A phenylalanine on one of the target's helices is the landmark of this site, with a second phenylalanine nearby and loops rich in glycine, serine and proline alongside. The target is a flavoprotein from an unclassified Rhodococcus, or possibly one domain of it, and the binder is a 65-residue minibinder that meets it with its second and third helices. All structures and effects on binding here are a prediction model's presumably reasonable guesses, not measurements.

Target sequence: MNSDGTGRSRLLYVVTGGFQAALALDRVAAAQHGGRFEVQVILTKSAQRFLTRVALGALAQRAPLIDAFDEYDHALHVELADWADGVIVHPATMDFVARLAHGFGNSPAMLAVQCTRAPVVVCPSLPPGGALNEGYRDNVRRLSLRDNVSVVAPVSGISASSGSEGIGVCVPFEQALSALADLKSDMLE

Starting binder: SYEALIAEALREVRRARSAEELEEVAARYQPRYLAGDLSDPENKALLESFANEFDFHYEERLAQQ

Backbone model:
Amino acid sequence: MNSDGTGRSRLLYVVTGGFQAALALDRVAAAQHGGRFEVQVILTKSAQRFLTRVALGALAQRAPLIDAFDEYDHALHVELADWADGVIVHPATMDFVARLAHGFGNSPAMLAVQCTRAPVVVCPSLPPGGALNEGYRDNVRRLSLRDNVSVVAPVSGISASSGSEGIGVCVPFEQALSALADLKSDMLE
Amino acid sequence: SYEALIAEALREVRRARSAEELEEVAARYQPRYLAGDLSDPENKALLESFANEFDFHYEERLAQQ
């Protein structure tokens, strides 16, 4: 029997952005289905405009967290970094990518991701022009130097007529899960 | 159709002038587009693309406040 008695992988699911949080319920349910994962969600404060912790808590096995130091009276980042067997940041804003690339620790989730030894999959969602930005490209290159970090490139925006050309659309969540499994496999000896 | 619903919602997003107006758009449409058949990969892709574009506008409006 494994050390925790469940056999489930412990997934830290970091949701940045606002409206994207409304899509997290289905993703959490899918990840937990069949006992694949024990999921801990951490949300930005703005995410609460689109998904209440109560709504997510009704479906999640673990109560969702808010990514703010002043919400907690303990070193949440240490707890999360030690707890996680894997981390998915989906979506990851351009800002999140930049902060991660430069060693920032200015929120519990950011600091946990900086400090964890677990595999970390980062799935960017980019505004128009973001994917071509040299600073962003440099940040992705810096992250590729970290053995435990994989950045899953967004897909290009769809249509010039809609004004969506040049946006970076975050990959489907199942691709993030596949990338996490691949990264974990690559890290094992 | 789901495509028509998403297109309507995007027009409202593009017309919104504040983060608050965007929150109101989301509230009007979220029950409808989350009730769609999301096992259909085309519908799922449409919703994910909508969410990405929404948040680009939303972050812009928050920064202006």

Each trial alters the binder and is compared with the best design so far, initially the starting one. The first change is p.Phe54Lys, on the third helix, where the original ring lies against the target's Phe19 and Phe50. It greatly weakens predicted binding to the target. The variant cannot be placed with confidence, so there are no new contacts to read, but a flexible, charged chain is presumably a poor partner for two aromatic rings.

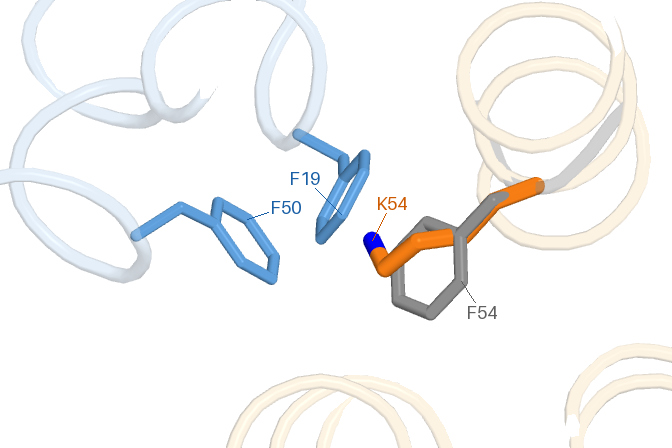
p.Phe54Lys laid onto the earlier pose beside the target's Phe19 and Phe50, with the old side chain gray, the new one orange and target residues blue. Dashes in these pictures mark polar contacts in a single prediction; the discussion ignores those that don't recur across predictions.

Next comes p.Phe56Glu, replacing a ring that rests on the target's Leu126, Pro127, Pro128 and Ile167. What this does, basically, is reduce predicted binding. Again no reliable pose emerges. The likely trouble is the cost of putting a carboxylate against a nonpolar patch.

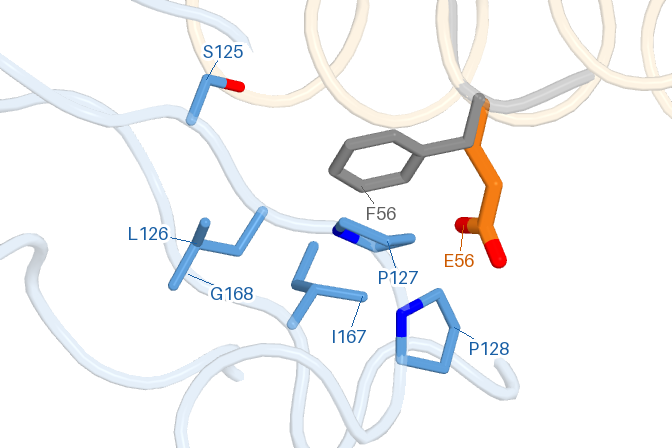
p.Phe56Glu laid onto the earlier pose, near the target's Leu126, Pro127, Pro128 and Ile167.

The binder's Asp55 sits against the target's Gly18 and Phe19 and hydrogen-bonds to the backbone of Gly18, Phe19 and Gln20. With p.Asp55Arg, the modelled hold on the target is much looser, and the docking becomes uncertain. A short carboxylate is well suited to accepting hydrogen bonds from backbone amides at the start of a helix, and a long, positive arginine probably cannot stand in for it.

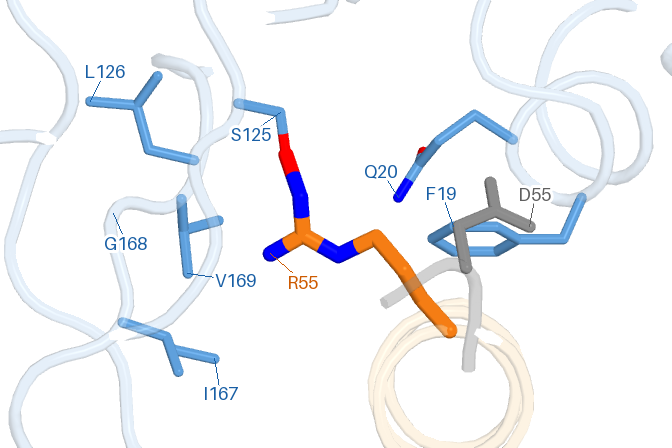
p.Asp55Arg, with the target's Phe19, Gln20, Ser125 and Val169.

With p.Phe54His we return to the ring touching the target's Phe19 and Phe50. Should this be adopted, the target is expected to be held more tightly, so it is carried forward. Histidine keeps both contacts. Set beside lysine, this suggests that a flat ring matters here and some polarity is acceptable, though the contacts do not explain the advantage over phenylalanine.

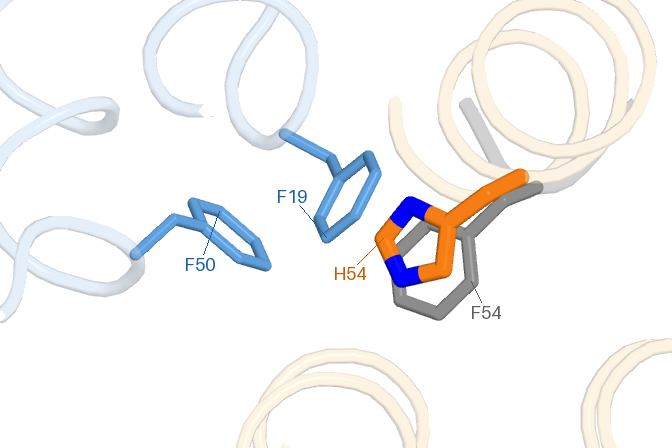
p.Phe54His beside the target's Phe19 and Phe50.

Further along the third helix, p.Glu59Tyr replaces a residue with no persistent target contact. As a result, predicted affinity increases, and the change joins His54 in the best design so far. The tyrosine lies against the target's Gly17, Ser125, Leu126 and Pro127 and hydrogen-bonds to the Gly17 backbone, probably filling unused space between the loops.

The pose also shifts. The binder's Leu47 reaches the target's Phe19, and its Phe56 reaches Gly157 and Ile158. In exchange, binder Asn52 gives up its hydrogen bond to the target's Ser125, and binder Asp55 its bond to the Gly18 backbone and its contact with Gly17.

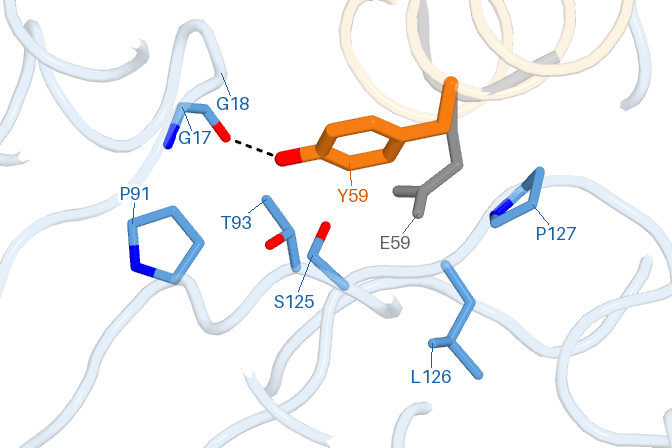
p.Glu59Tyr, with the old binder laid onto the new pose, among the target's Gly17, Ser125, Leu126 and Pro127.

On the second helix, p.Gln30Phe replaces a glutamine that now only grazes the target's Ala22, Leu25, Phe50 and Leu51. This sharply weakens computed binding. The ring does settle on Ala22, but the binder's Phe56 loses the target's Gly157 and Ile158, and its His57 loses Ala160. Perhaps the added bulk tilts the binder away from that region.

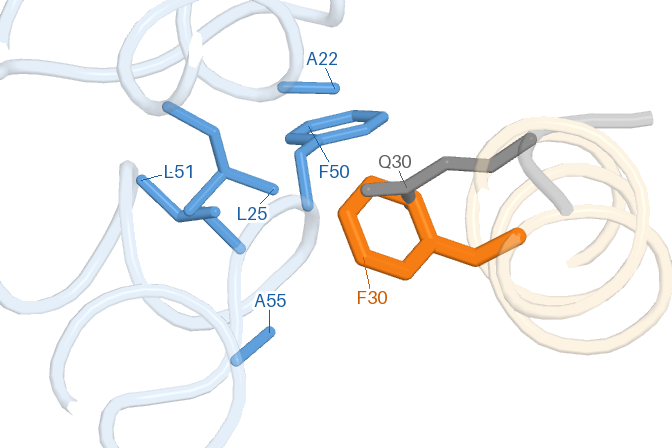
p.Gln30Phe, with the target's Ala22, Leu25, Phe50 and Leu51.

In the current pose, the binder's Phe56 spreads across the target's Pro128, Gly157, Ile158, Ser159, Gly166 and Gly168. What p.Phe56Val does is lower predicted binding. Valine touches only Ser159 and Ile167, while the binder's His57 leaves the target's Ala160 and its Glu60 stops hydrogen-bonding to Ser159 and Ser161. Being nonpolar seems insufficient here, and a short, branched side chain probably lacks the reach.

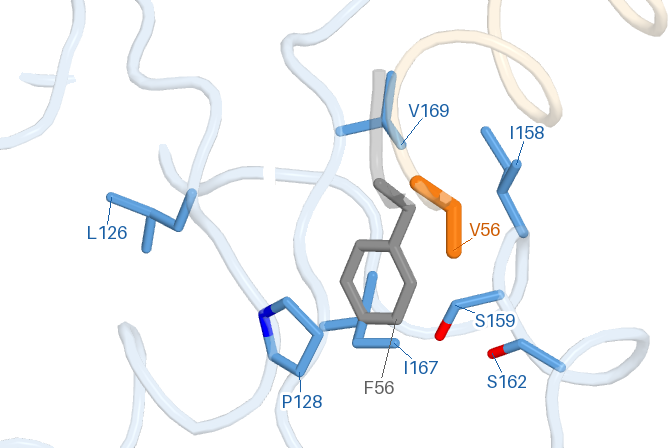
p.Phe56Val among the target's Pro128, Ile158, Ser159 and Ile167.

The change p.Ala26Leu falls on the second helix, where the alanine's methyl meets the target's Phe19 and Phe50. The effect on the binder's computed hold: far looser. No dependable pose is found. An alanine that already touches both rings presumably leaves no room for three more carbons.

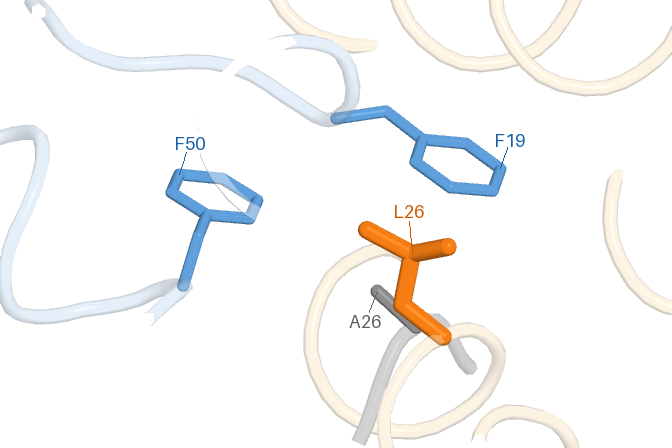
p.Ala26Leu beside the target's Phe19 and Phe50.

Early in the third helix, p.Lys44Ala trims a lysine that just brushes the target's Asp26. Should it be adopted, the model expects the target to be held more weakly. Alanine makes no lasting contact, and farther away the binder's Phe56 loses the target's Gly157 and its Glu60 loses the bonds to Ser159 and Ser161. The lysine may supply a useful attraction to nearby acidic residues, although so faint a contact hardly explains the distant losses.

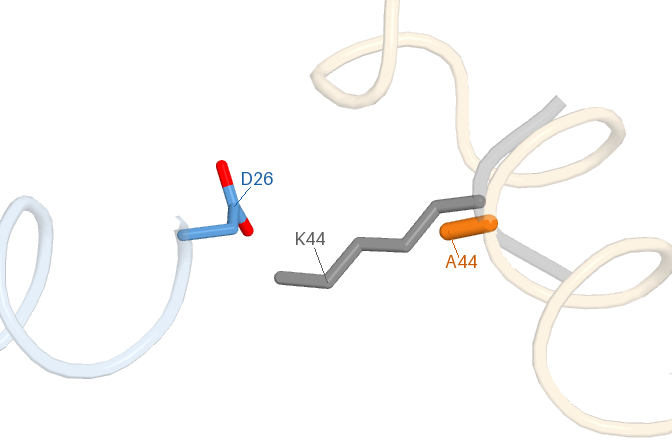
p.Lys44Ala near the target's Asp26.

Back on the second helix, p.Tyr33Leu replaces a ring that leans on the target's Phe19. As a result, predicted affinity rises substantially, and this change is kept along with His54 and Tyr59. Leucine still touches Phe19. The binder's Gln30 now packs against the target's Phe19 and Ala22, and its Glu48 gains a hydrogen bond to Gln20, though binder Glu23 no longer packs against Arg49, nor binder Leu47 against Phe19. My reading is that the smaller side chain lets the helices seat better around the target's ring.

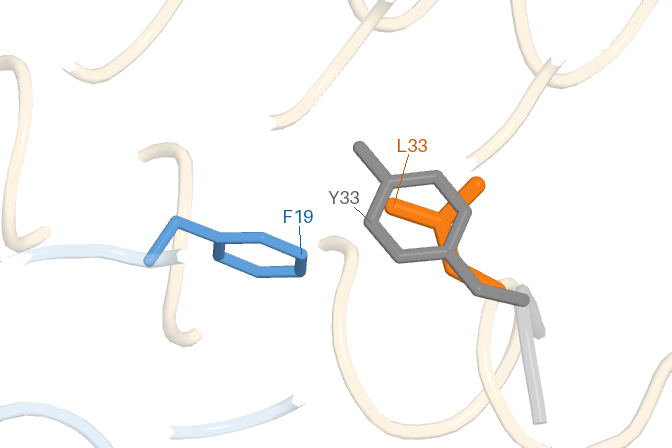
p.Tyr33Leu beside the target's Phe19.

Then comes p.Leu47Phe, on the third helix, where the leucine rests on the target's Leu23. It markedly weakens predicted binding. The ring touches both Leu23 and Phe19, but the binder's Phe56 comes off the target's Gly157, Ser159 and Gly168. The extra local contact probably comes at the price of wedging the helix out of position.

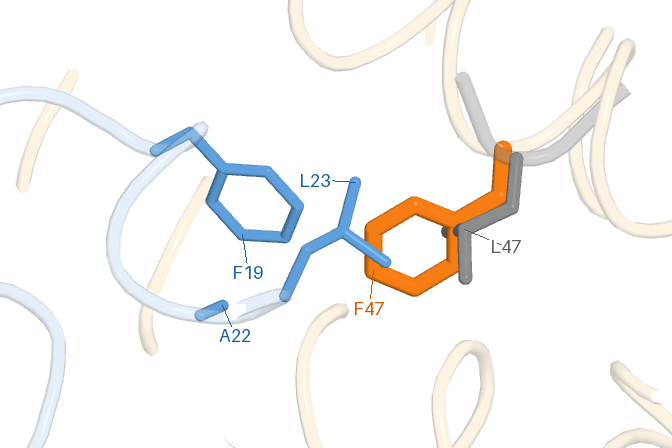
p.Leu47Phe, with the target's Phe19, Ala22 and Leu23.

The change p.Phe56Gln again replaces the ring lying across the target's Pro128, Gly157 to Ser159, Gly166 and Gly168. What it does, basically, is leave predicted binding about as it was, and Phe56 stays. Glutamine hydrogen-bonds to the backbone of the target's Leu126 and touches Val169, while the binder's Glu23 packs against Arg49 again. The new hydrogen bond may offset the lost ring contacts. Glutamine has more reach than valine and lacks the charge of glutamate, though those two were tested in earlier designs.

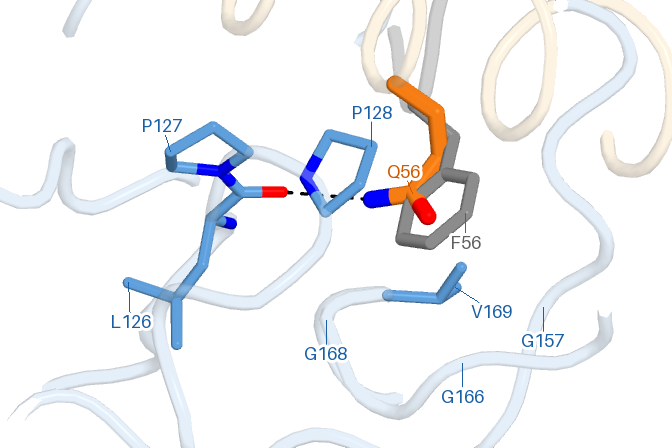
p.Phe56Gln among the target's Leu126, Pro128, Gly157 and Val169.

The binder's Glu48 hydrogen-bonds to the target's Gln20 and forms a salt bridge with Arg27. With p.Glu48Thr, the predicted hold is much looser. Threonine makes no steady contact, presumably being too short, and it has no charge to offer the arginine. The binder's Glu23 regains its packing on the target's Arg49, but Ala51 loses the target's Gln20, Phe56 loses Gly157, and binder Lys44 loses the salt bridge it has by now formed with Glu174.

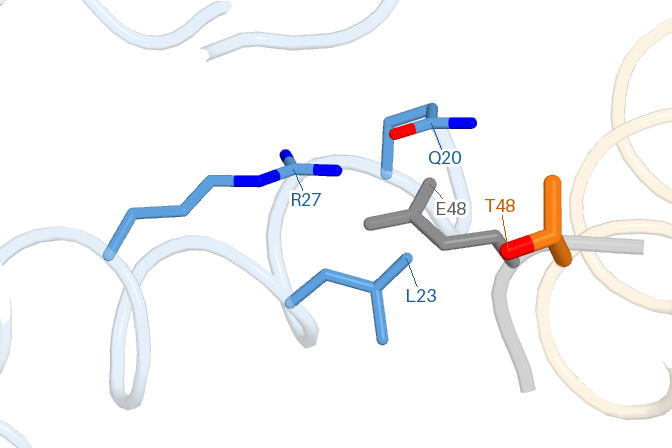
p.Glu48Thr, with the target's Gln20, Leu23 and Arg27.

On the second helix, p.Glu23Lys reverses the charge of a residue that pairs with the target's Arg49 and touches its Phe50. Should this be adopted, the target is predicted to be held far more weakly. Lysine lies against both residues, but it puts a positive charge beside the arginine, so attraction presumably becomes repulsion. The binder's Phe56 also slips off the target's Gly157, Ser159 and Gly168.

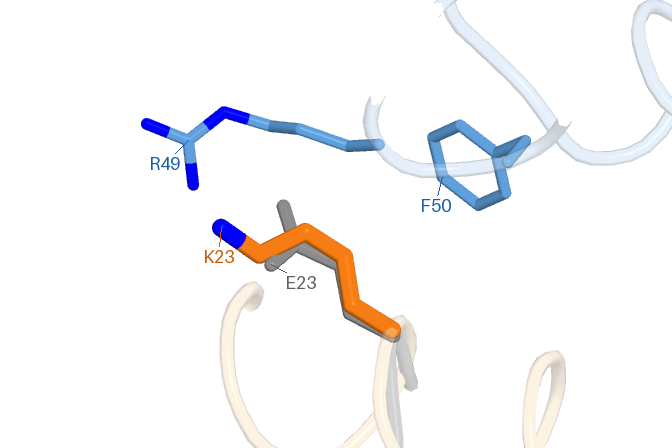
p.Glu23Lys beside the target's Arg49 and Phe50.

The change p.Gln30Met replaces a glutamine now resting on the target's Phe19 and Ala22. As a result, computed affinity decreases. Methionine keeps both contacts, yet the binder's Lys44 loses its salt bridge to the target's Glu174, and its Phe56 loses Gly157. Since phenylalanine also did worse here, the polar amide may be useful, but the local contacts do not show why.

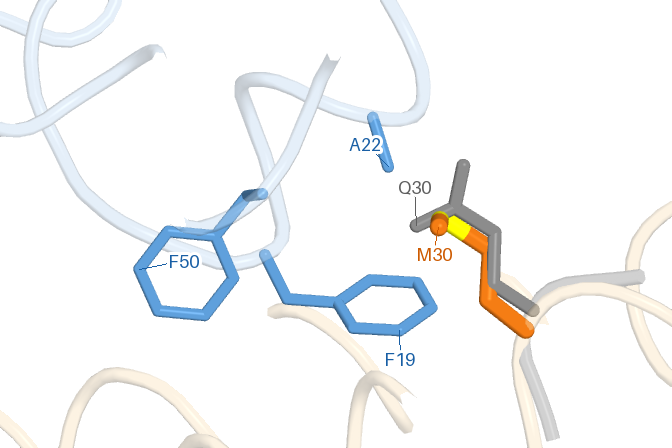
p.Gln30Met, with the target's Phe19, Ala22 and Phe50.

Near the end of the third helix, p.Glu60Tyr replaces a glutamate that touches the target's Pro128 and hydrogen-bonds to Ser159 and Ser161. This weakens predicted binding. Tyrosine keeps the proline contact but neither hydrogen bond. The binder's Phe56 loses the target's Gly157, Ile158 and Gly168, although its Glu23 packs against Arg49 once more. A carboxylate can probably engage both serines in a way that a bulky phenol cannot.

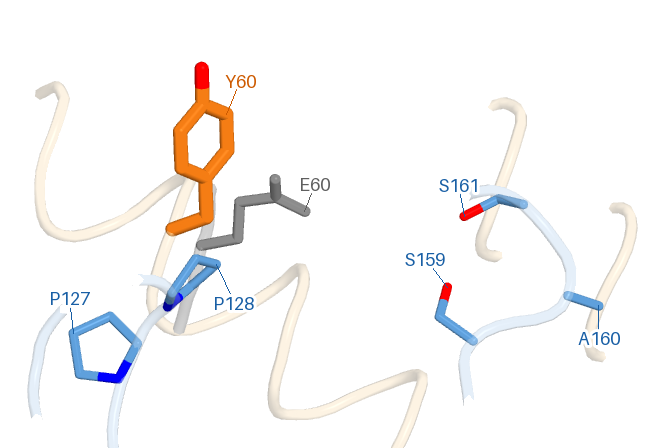
p.Glu60Tyr, with the target's Pro128, Ser159 and Ser161.

The best design overall is therefore p.Tyr33Leu + p.Phe54His + p.Glu59Tyr. It is predicted to bind far better than the starting design, and its interface is modelled with confidence.

Final binder: SYEALIAEALREVRRARSAEELEEVAARYQPRLLAGDLSDPENKALLESFANEHDFHYYERLAQQ

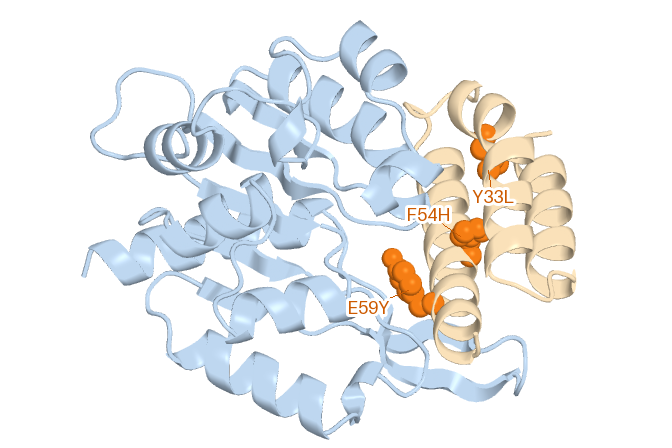
The final complex, with the target pale blue, the binder pale orange and the side chains that differ from the start as orange spheres.

What the predictions favor is a close, uncrowded fit around the target's Phe19, Leu23 and Phe50. On the binder, that means a tiny Ala26, Gln30 rather than a hydrophobic substitute, leucine rather than an aromatic ring at 33 and 47, and a ring at 54, with histidine the best tried.

Around this core, they favor acidic binder residues matched to specific target partners: Asp55 for the backbone of Phe19 and Gln20, Glu23 for Arg49, Glu48 for Gln20 and Arg27, and Glu60 for Ser159 and Ser161. The binder's Lys44 is worth keeping opposite the target's Glu174. Its Tyr59 suits the space between the target's Gly17 and Pro127, and position 56 does best with a neutral side chain of some reach, either phenylalanine or glutamine.

The things to avoid in the binder are positive charge at 23, 54 or 55, glutamate or valine at 56, shortening of 44 or 48, and extra bulk at 26, 30, 47 or 60. A new local contact is not enough, in these models, if it comes with the third helix losing its grip on the target's stretch from Gly157 to Gly168.